# Mutating a helical minibinder against clostridial TsaE

This site on TsaE, a tRNA threonylcarbamoyladenosine biosynthesis protein from Clostridia, mixes nonpolar side chains with acidic and basic ones across strands, loops and helices. A binder has to cover that surface while compensating the polar groups it deprives of water. Every structure and binding outcome described here is computed rather than measured.

Target sequence: MRTLTLESLTEPRVEALGAHIAGTLFPGAFLALFGGLGAGKTTFTRALAAALGISDAASPTFTIVQEHEGTLPLFHFDAYRLASADELYAIGFDDYLARAGVIIMEWCENVPEALPRERLELHLVGSGMEPRAATLAAYGARYEAILETLEGFPA

Starting binder sequence: SEEVRKYKFKVGYYRRNIKINIYFVIRDTRKGAPPEYILILILELIESIIKYLINLIRYIEALRRQ

Backbone model:
Amino acid sequence: MRTLTLESLTEPRVEALGAHIAGTLFPGAFLALFGGLGAGKTTFTRALAAALGISDAASPTFTIVQEHEGTLPLFHFDAYRLASADELYAIGFDDYLARAGVIIMEWCENVPEALPRERLELHLVGSGMEPRAATLAAYGARYEAILETLEGFPA
Amino acid sequence: SEEVRKYKFKVGYYRRNIKINIYFVIRDTRKGAPPEYILILILELIESIIKYLINLIRYIEALRRQ
């Protein structure tokens, strides 16, 4: 596991981070988003989706999952309403893992047991008008390589 | 064709969405959620059924054009 911390992220820089990571994704990639309400998870997700050619991404809090075609299939999960990993499996999470698209999951704090062993985690901290800090945690060689591409990430 | 693939994808998506919406209508009804909230969930379910049917028709039309 490797980590990279990015400080002083404005909203445009969170968007730039999303677009950058979109270019590094591959079939079967899993991205776990952590952070409180208003931390920038939706801003990041929208920018990532836009870079994949998806213009209407919104957090699927009621429906739990939205599917988009994009340049890679994108399965956008929001675990806010889930009580446990069991509920995630009840709605067919195994099938999504098998479809080898990109999974991006918000509110992973509610379903930590369901996260794949190999994954990229994004932890956003901050609220209100203040800049954000982002910590990326890479689990597995493919995701560690993504962190290497971010060593030149512009300020 | 790209059109056939697009509508096949959307048909599958809305079919799975129906299943998920049914699950949460049942779960939240069991938990005693307010009627206004259950109505919102039912409206989401109805919308997913309509979207499923629309995309199914478009899928069949796209297949006939192939």

The 66-residue binder meets the target with two helices. Each candidate is made from the working design, the best sequence so far, and compared with it. Mutations always refer to the binder, and target residues are identified as such.

## 1. D28H + Y37R

D28 on helix 1 forms a salt bridge with target R81. Y37 on helix 2 hydrogen-bonds to the same arginine and rests against target F62. For this variant, the predicted affinity declines.

The model cannot place it reliably on the target. Removing an acid and adding a positive charge near target R81 plausibly turns attraction into repulsion, though neither mutation is tested alone.

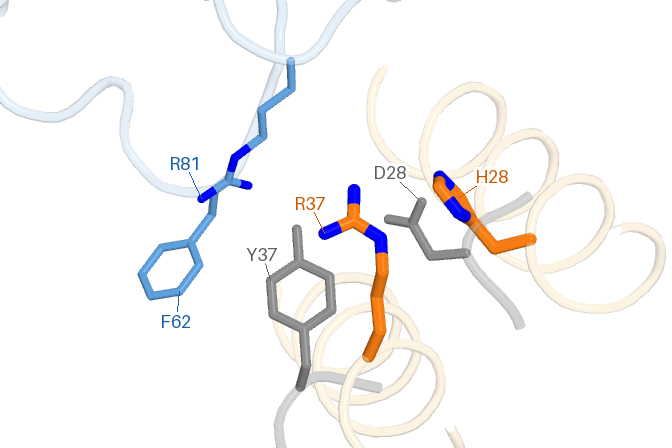
D28H + Y37R beside target F62 and R81, with old side chains gray, new ones orange and target residues blue. Throughout, dashed lines are the polar contacts of just the one model drawn; the text follows the consensus of the predictions, so the two can differ.

## 2. R16K + N17T

On helix 1, R16 pairs with target E67 near the like-charged target R99, while N17 grazes target T63. Per the model, R16K + N17T probably lowers affinity sharply.

No dependable bound structure emerges. Lysine keeps the charge, so the cause may be the loss of arginine's forked hydrogen-bonding group, threonine's short, branched shape, or both.

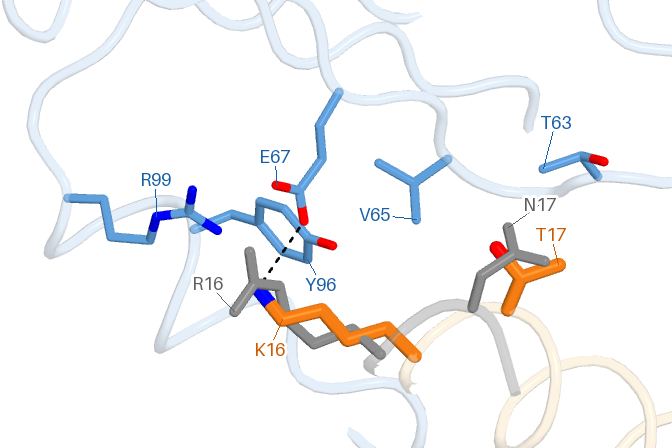
R16K + N17T with target T63, V65, E67, Y96 and R99.

## 3. F9A

The F9 ring, early in helix 1, lies across target E67, H68 and E69. Relative to the working design, F9A is predicted to give a poorer binder.

Its placement is uncertain, but a methyl group presumably leaves exposed much of the surface that the ring covers.

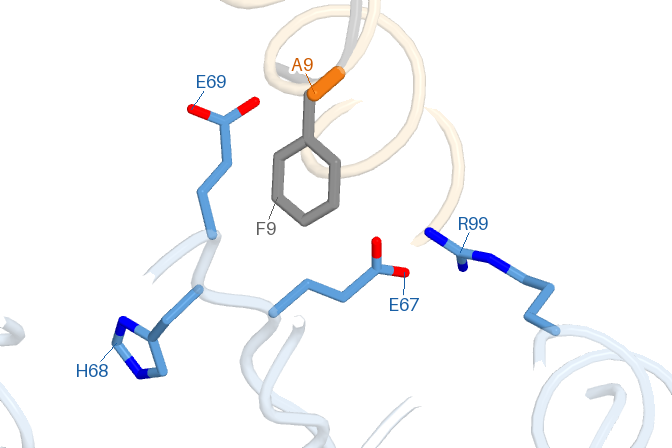
F9A laid onto the earlier design's pose, with target E67, H68, E69 and R99.

## 4. F24I + Y37W

F24 on helix 1 nestles among target I64, R81 and L82, and Y37 contacts target F62 and R81. The modelled grip of this variant loosens greatly.

Its contacts cannot be assigned with confidence. Isoleucine may fill the ring's space poorly, and the bulkier tryptophan lacks tyrosine's hydroxyl, so either could be responsible.

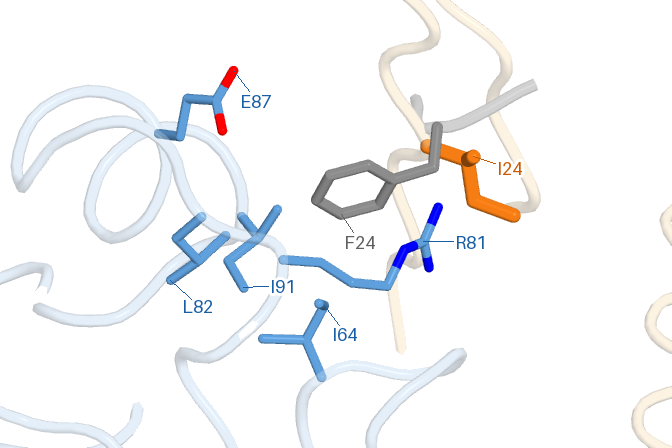
F24I laid onto the earlier design's pose, with target I64, R81, L82, E87 and I91.

## 5. N17Q

N17 makes only glancing contact with target T63. For the N17Q variant, the predicted affinity improves greatly, and it becomes the working design.

Q17 hydrogen-bonds to the backbone of target V65, in a strand. One extra methylene apparently brings the amide within reach of the main chain. Glutamine also generally suits a helix better than asparagine.

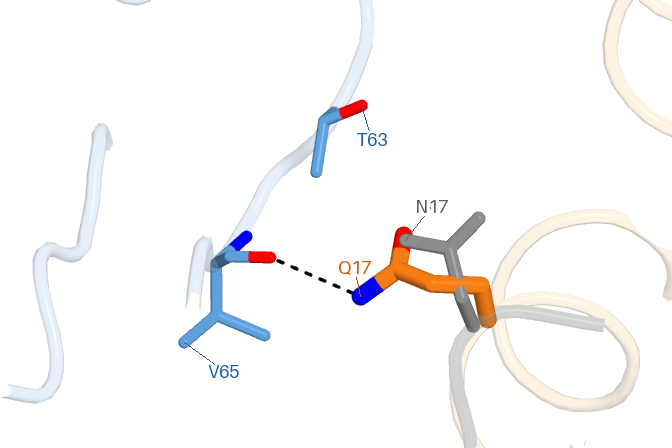
N17Q with target T63 and V65.

## 6. Q17I

Q17I replaces the amide bonded to target V65 with a hydrocarbon. Per the model, it probably lowers affinity, so Q17 stays.

I17 only brushes target T63 and V65. Binder Y13 picks up a bond to the target V65 backbone, but I20, F24 and I40 lose their packing against target I64, L82 and F62, respectively. This suggests that glutamine helps seat the wider interface.

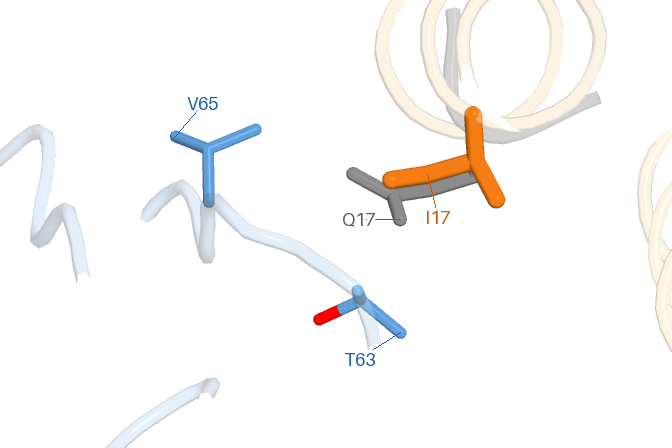
Q17I with target T63 and V65.

## 7. Y13L + Y37M

Y13 on helix 1 lies against target Q66 and E67, while Y37 spans target F62 and R81. Relative to the working design, the pair yields a far poorer predicted binder.

The bound arrangement is unresolved. Both replacements remove a ring and a hydroxyl, and methionine is unlikely to preserve the bond to target R81, but their effects cannot be separated.

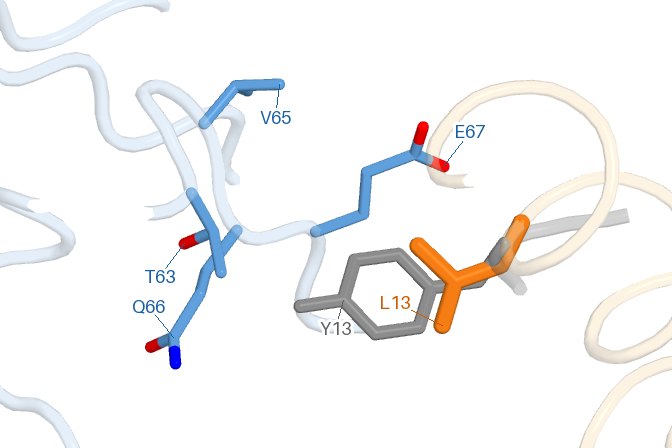
Y13L with target T63, V65, Q66 and E67.

## 8. F9R + T29I

F9 covers target E67, H68 and E69, whereas T29 on helix 1 has no lasting target contact. The computed grip of this variant loosens.

R9 forms a salt bridge with target E69 but no longer covers the other two residues, and I29 stays uninvolved. An exposed ion pair seems a poor exchange for broad ring packing, although an indirect effect of T29I remains possible.

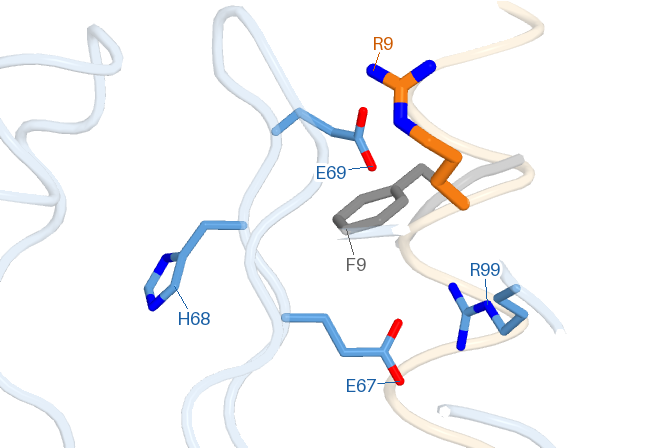
F9R with target E67, H68, E69 and R99.

## 9. I26N

I26 sits on helix 1 without consistently touching the target. For the I26N variant, the predicted affinity holds steady, and the mutation is not kept.

N26 also finds no partner, which probably explains why the change in polarity matters so little.

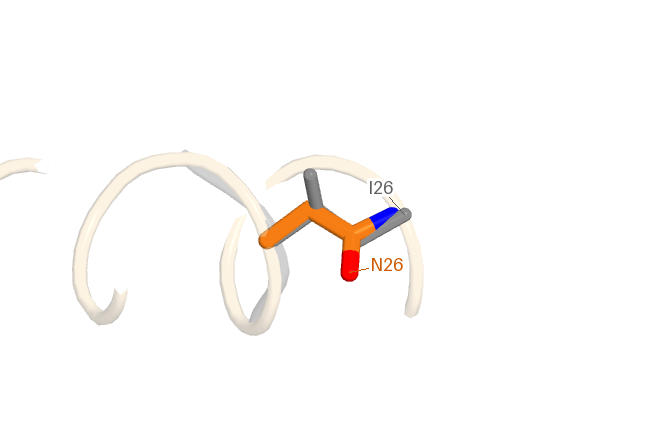
I26N, with no target residue close enough to be drawn.

## 10. I40F + E44L

I40 and E44, a turn apart on helix 2, both lean on target F62. Per the model, I40F + E44L probably boosts affinity, and both mutations enter the working design.

F40 packs against target F62, while L44 only skims it. The gain could come from contact between two aromatic rings, from removing a carboxylate beside a nonpolar group, or from both.

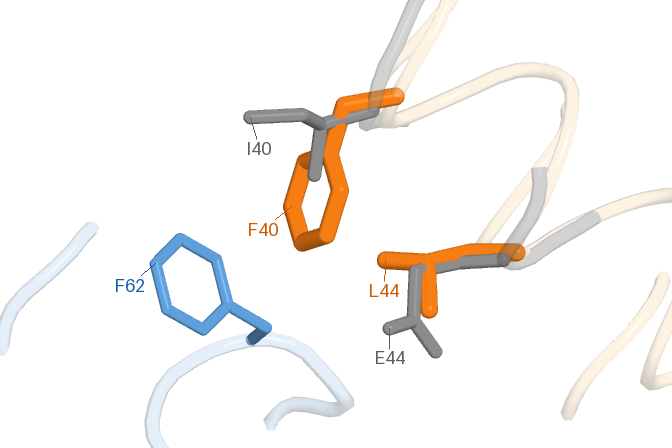
I40F + E44L with target F62.

## 11. I20K

I20, midway along helix 1, rests against target I91. Relative to the working design, I20K is expected to give a far poorer binder.

K20 nevertheless touches target T63, I64 and I91 and hydrogen-bonds to the backbone of the first, while binder R27 gains packing against target E87. The added contacts do not explain the loss. A likely cost is stripping water from a charged amine between two isoleucines.

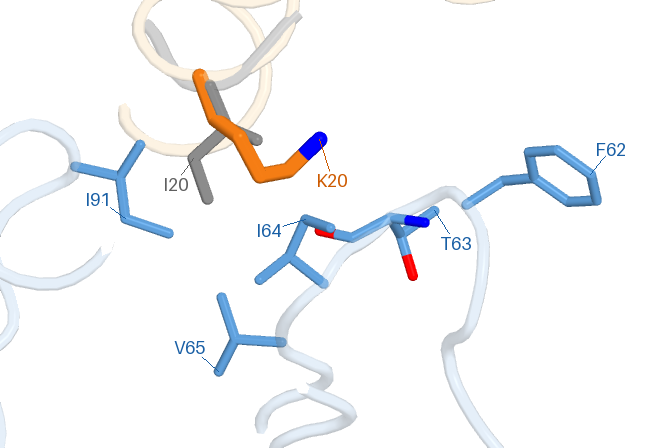
I20K with target F62, T63, I64, V65 and I91.

## 12. R16A + R27Y

R16 pairs with target E67. Farther along helix 1, R27 forms a salt bridge with target E87 and hydrogen-bonds to the target R81 backbone. The predicted grip of this variant loosens markedly.

The model settles on no clear complex. Neither replacement is charged, so the loss of both salt bridges is a reasonable explanation.

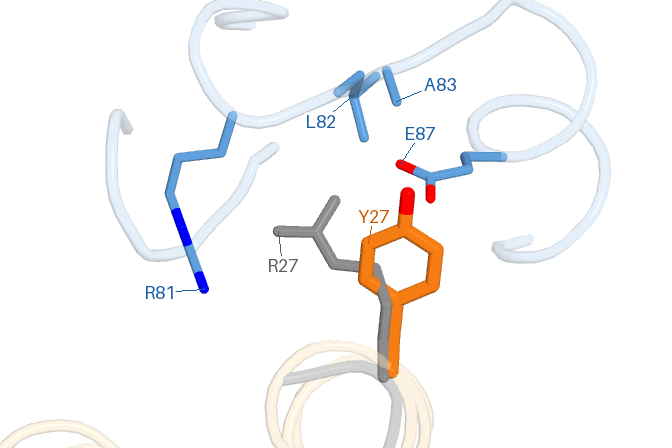
R27Y laid onto the earlier design's pose, with target R81, L82, A83 and E87.

## 13. R16K + R27H

The same arginines, partners of target E67 and E87, become lysine and histidine. For this variant, the computed affinity declines steeply.

Its position is again uncertain. Histidine is short and mostly neutral, and lysine offers fewer hydrogen bonds than arginine. Both candidates containing R16K fare badly, hinting that charge alone is insufficient there, though each carries a second mutation.

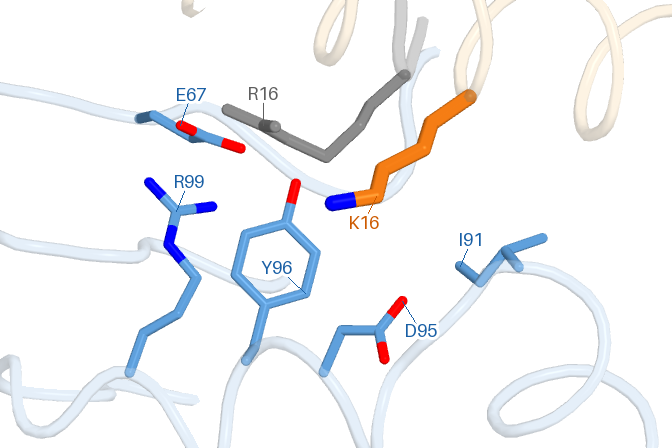
R16K with target E67, I91, D95, Y96 and R99.

## 14. K19H

K19 on helix 1 lightly touches target A90, I91 and G92. Per the model, K19H probably does not alter affinity, and lysine stays.

H19 hydrogen-bonds to the target A90 backbone and packs against target I91. These contacts may merely repay the cost of displacing water.

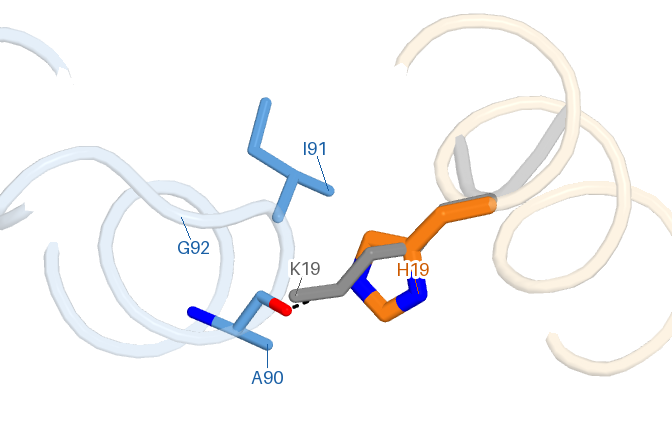
K19H with target A90, I91 and G92.

## 15. R5L + K19R

R5, near the start of helix 1, grazes target E69, and K19 skims target A90, I91 and G92. Relative to the working design, the pair gives an equivalent predicted binder and is not carried forward.

L5 remains marginal, while R19 makes the same contacts as H19. Binder Y13 gains hydrogen bonds to target Q66 and the target V65 backbone, and Y23 gains one to target E87. The contacts do not explain the lack of benefit.

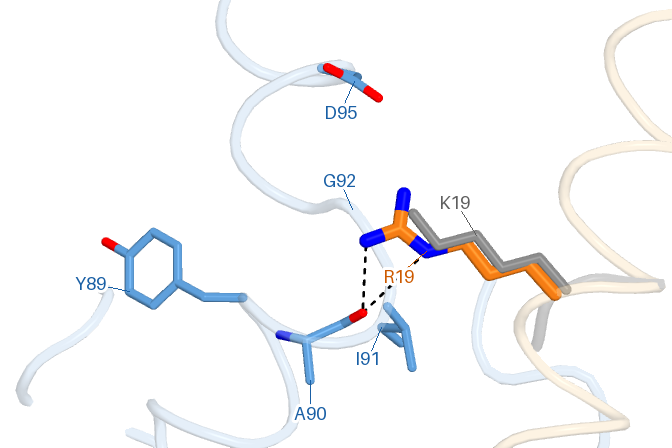
K19R with target Y89, A90, I91, G92 and D95.

## 16. Y13V + F24Y

Y13 lies along target Q66 and E67, and F24 sits among target I64, R81 and L82. The modelled grip of this variant loosens sharply.

V13 touches only target E67, and binder Q17 loses its bond to target V65. Y24 keeps the ring's partners. Valine may be too short for the strand, or the added hydroxyl may be poorly accommodated in largely nonpolar surroundings.

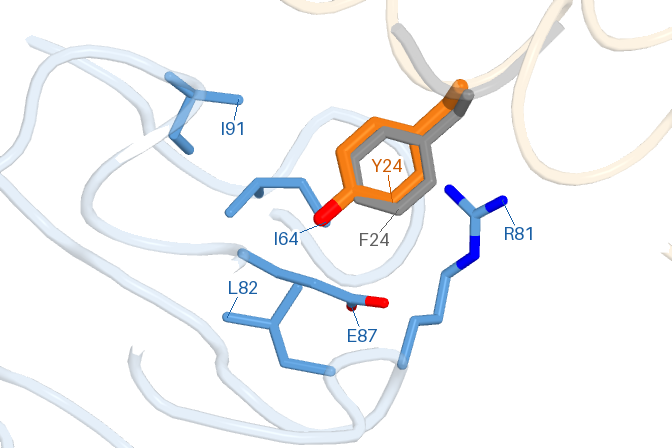
F24Y with target I64, R81, L82, E87 and I91.

## 17. F9K + F24L

F9 covers target E67, H68 and E69, and F24 meets target I64, R81 and L82. For this variant, the predicted affinity declines.

K9 retains only target E69, with which it forms a salt bridge, and L24 retains only target I64. Reduced packing at either or both positions is the likely cause.

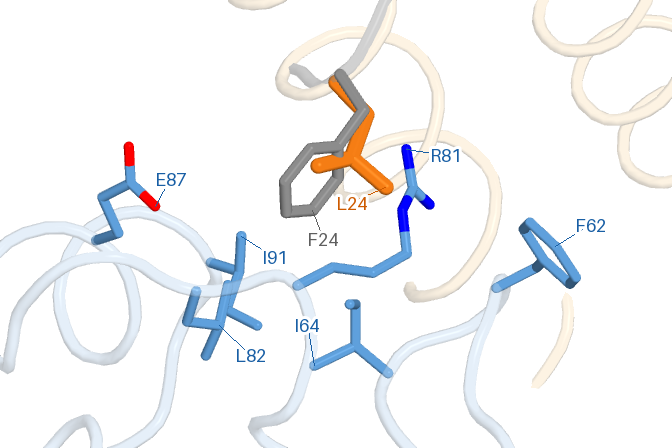
F24L with target F62, I64, R81, L82, E87 and I91.

## 18. Y13Q + R58K

Y13 contacts target Q66 and E67, while R58 on helix 2 has no stable target partner. Per the model, Y13Q + R58K probably boosts affinity, and both mutations are kept.

Q13 lies against target E67 and hydrogen-bonds to its backbone, while K58 remains outside the interface. Binder Q17 shifts its backbone bond from target V65 to target T63. The new Q13 bond is a plausible source of the gain, but R58K may contribute indirectly.

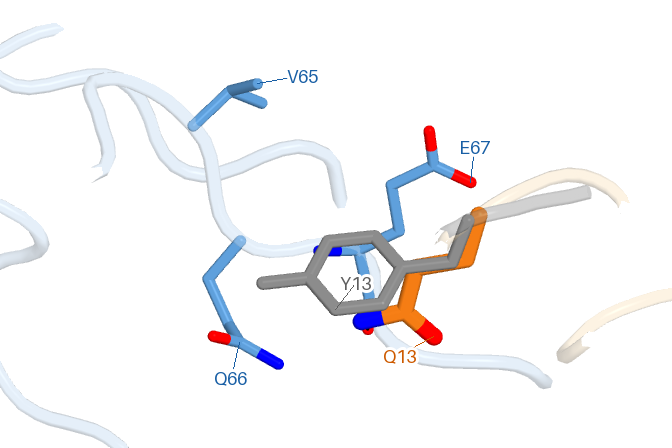
Y13Q with target V65, Q66 and E67.

## The final design and what the predictions favor

Candidate 18 is the best overall, carrying Y13Q + N17Q + I40F + E44L + R58K. It is predicted to bind far better than the start, through a confidently modelled interface.

Final sequence: SEEVRKYKFKVGQYRRQIKINIYFVIRDTRKGAPPEYILFLILLLIESIIKYLINLIKYIEALRRQ

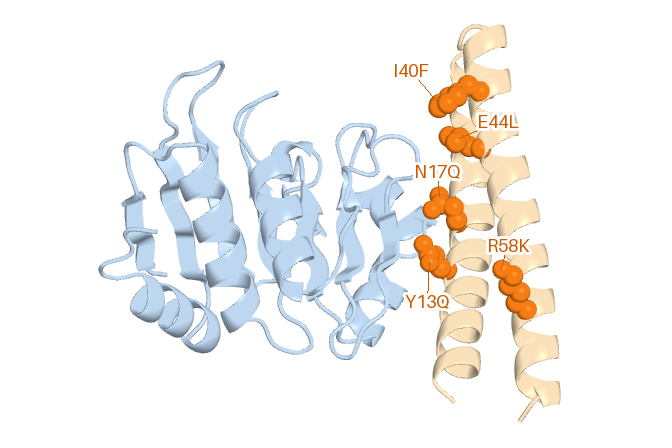
The final complex, with the target pale blue, the binder pale orange and side chains that differ from the start as orange spheres.

The predictions favor a helix 1 that combines backbone hydrogen bonds with broad nonpolar packing. Glutamines at binder positions 13 and 17 reach the main chain of target E67 and T63, with the clearest evidence for position 17. Phenylalanine suits position 9, over target E67 to E69, and position 24, against target I64, R81 and L82. Between them, a nonpolar I20 and the ring of Y23, which is never varied, cover target I91.

The favored charges complement the target: binder R16, R27 and D28 pair with target E67, E87 and R81, respectively. On helix 2, aromatic Y37 and F40 meet target F62, with an uncharged L44 nearby and the tyrosine also bonding to target R81. These preferences rest on paired mutations.

The predictions argue against a positive charge at position 20, a short or nonpolar side chain at 17, replacing the arginines at 16 and 27, or trading the ring at 9 for a salt bridge. Extra contacts at position 19 bring no predicted gain.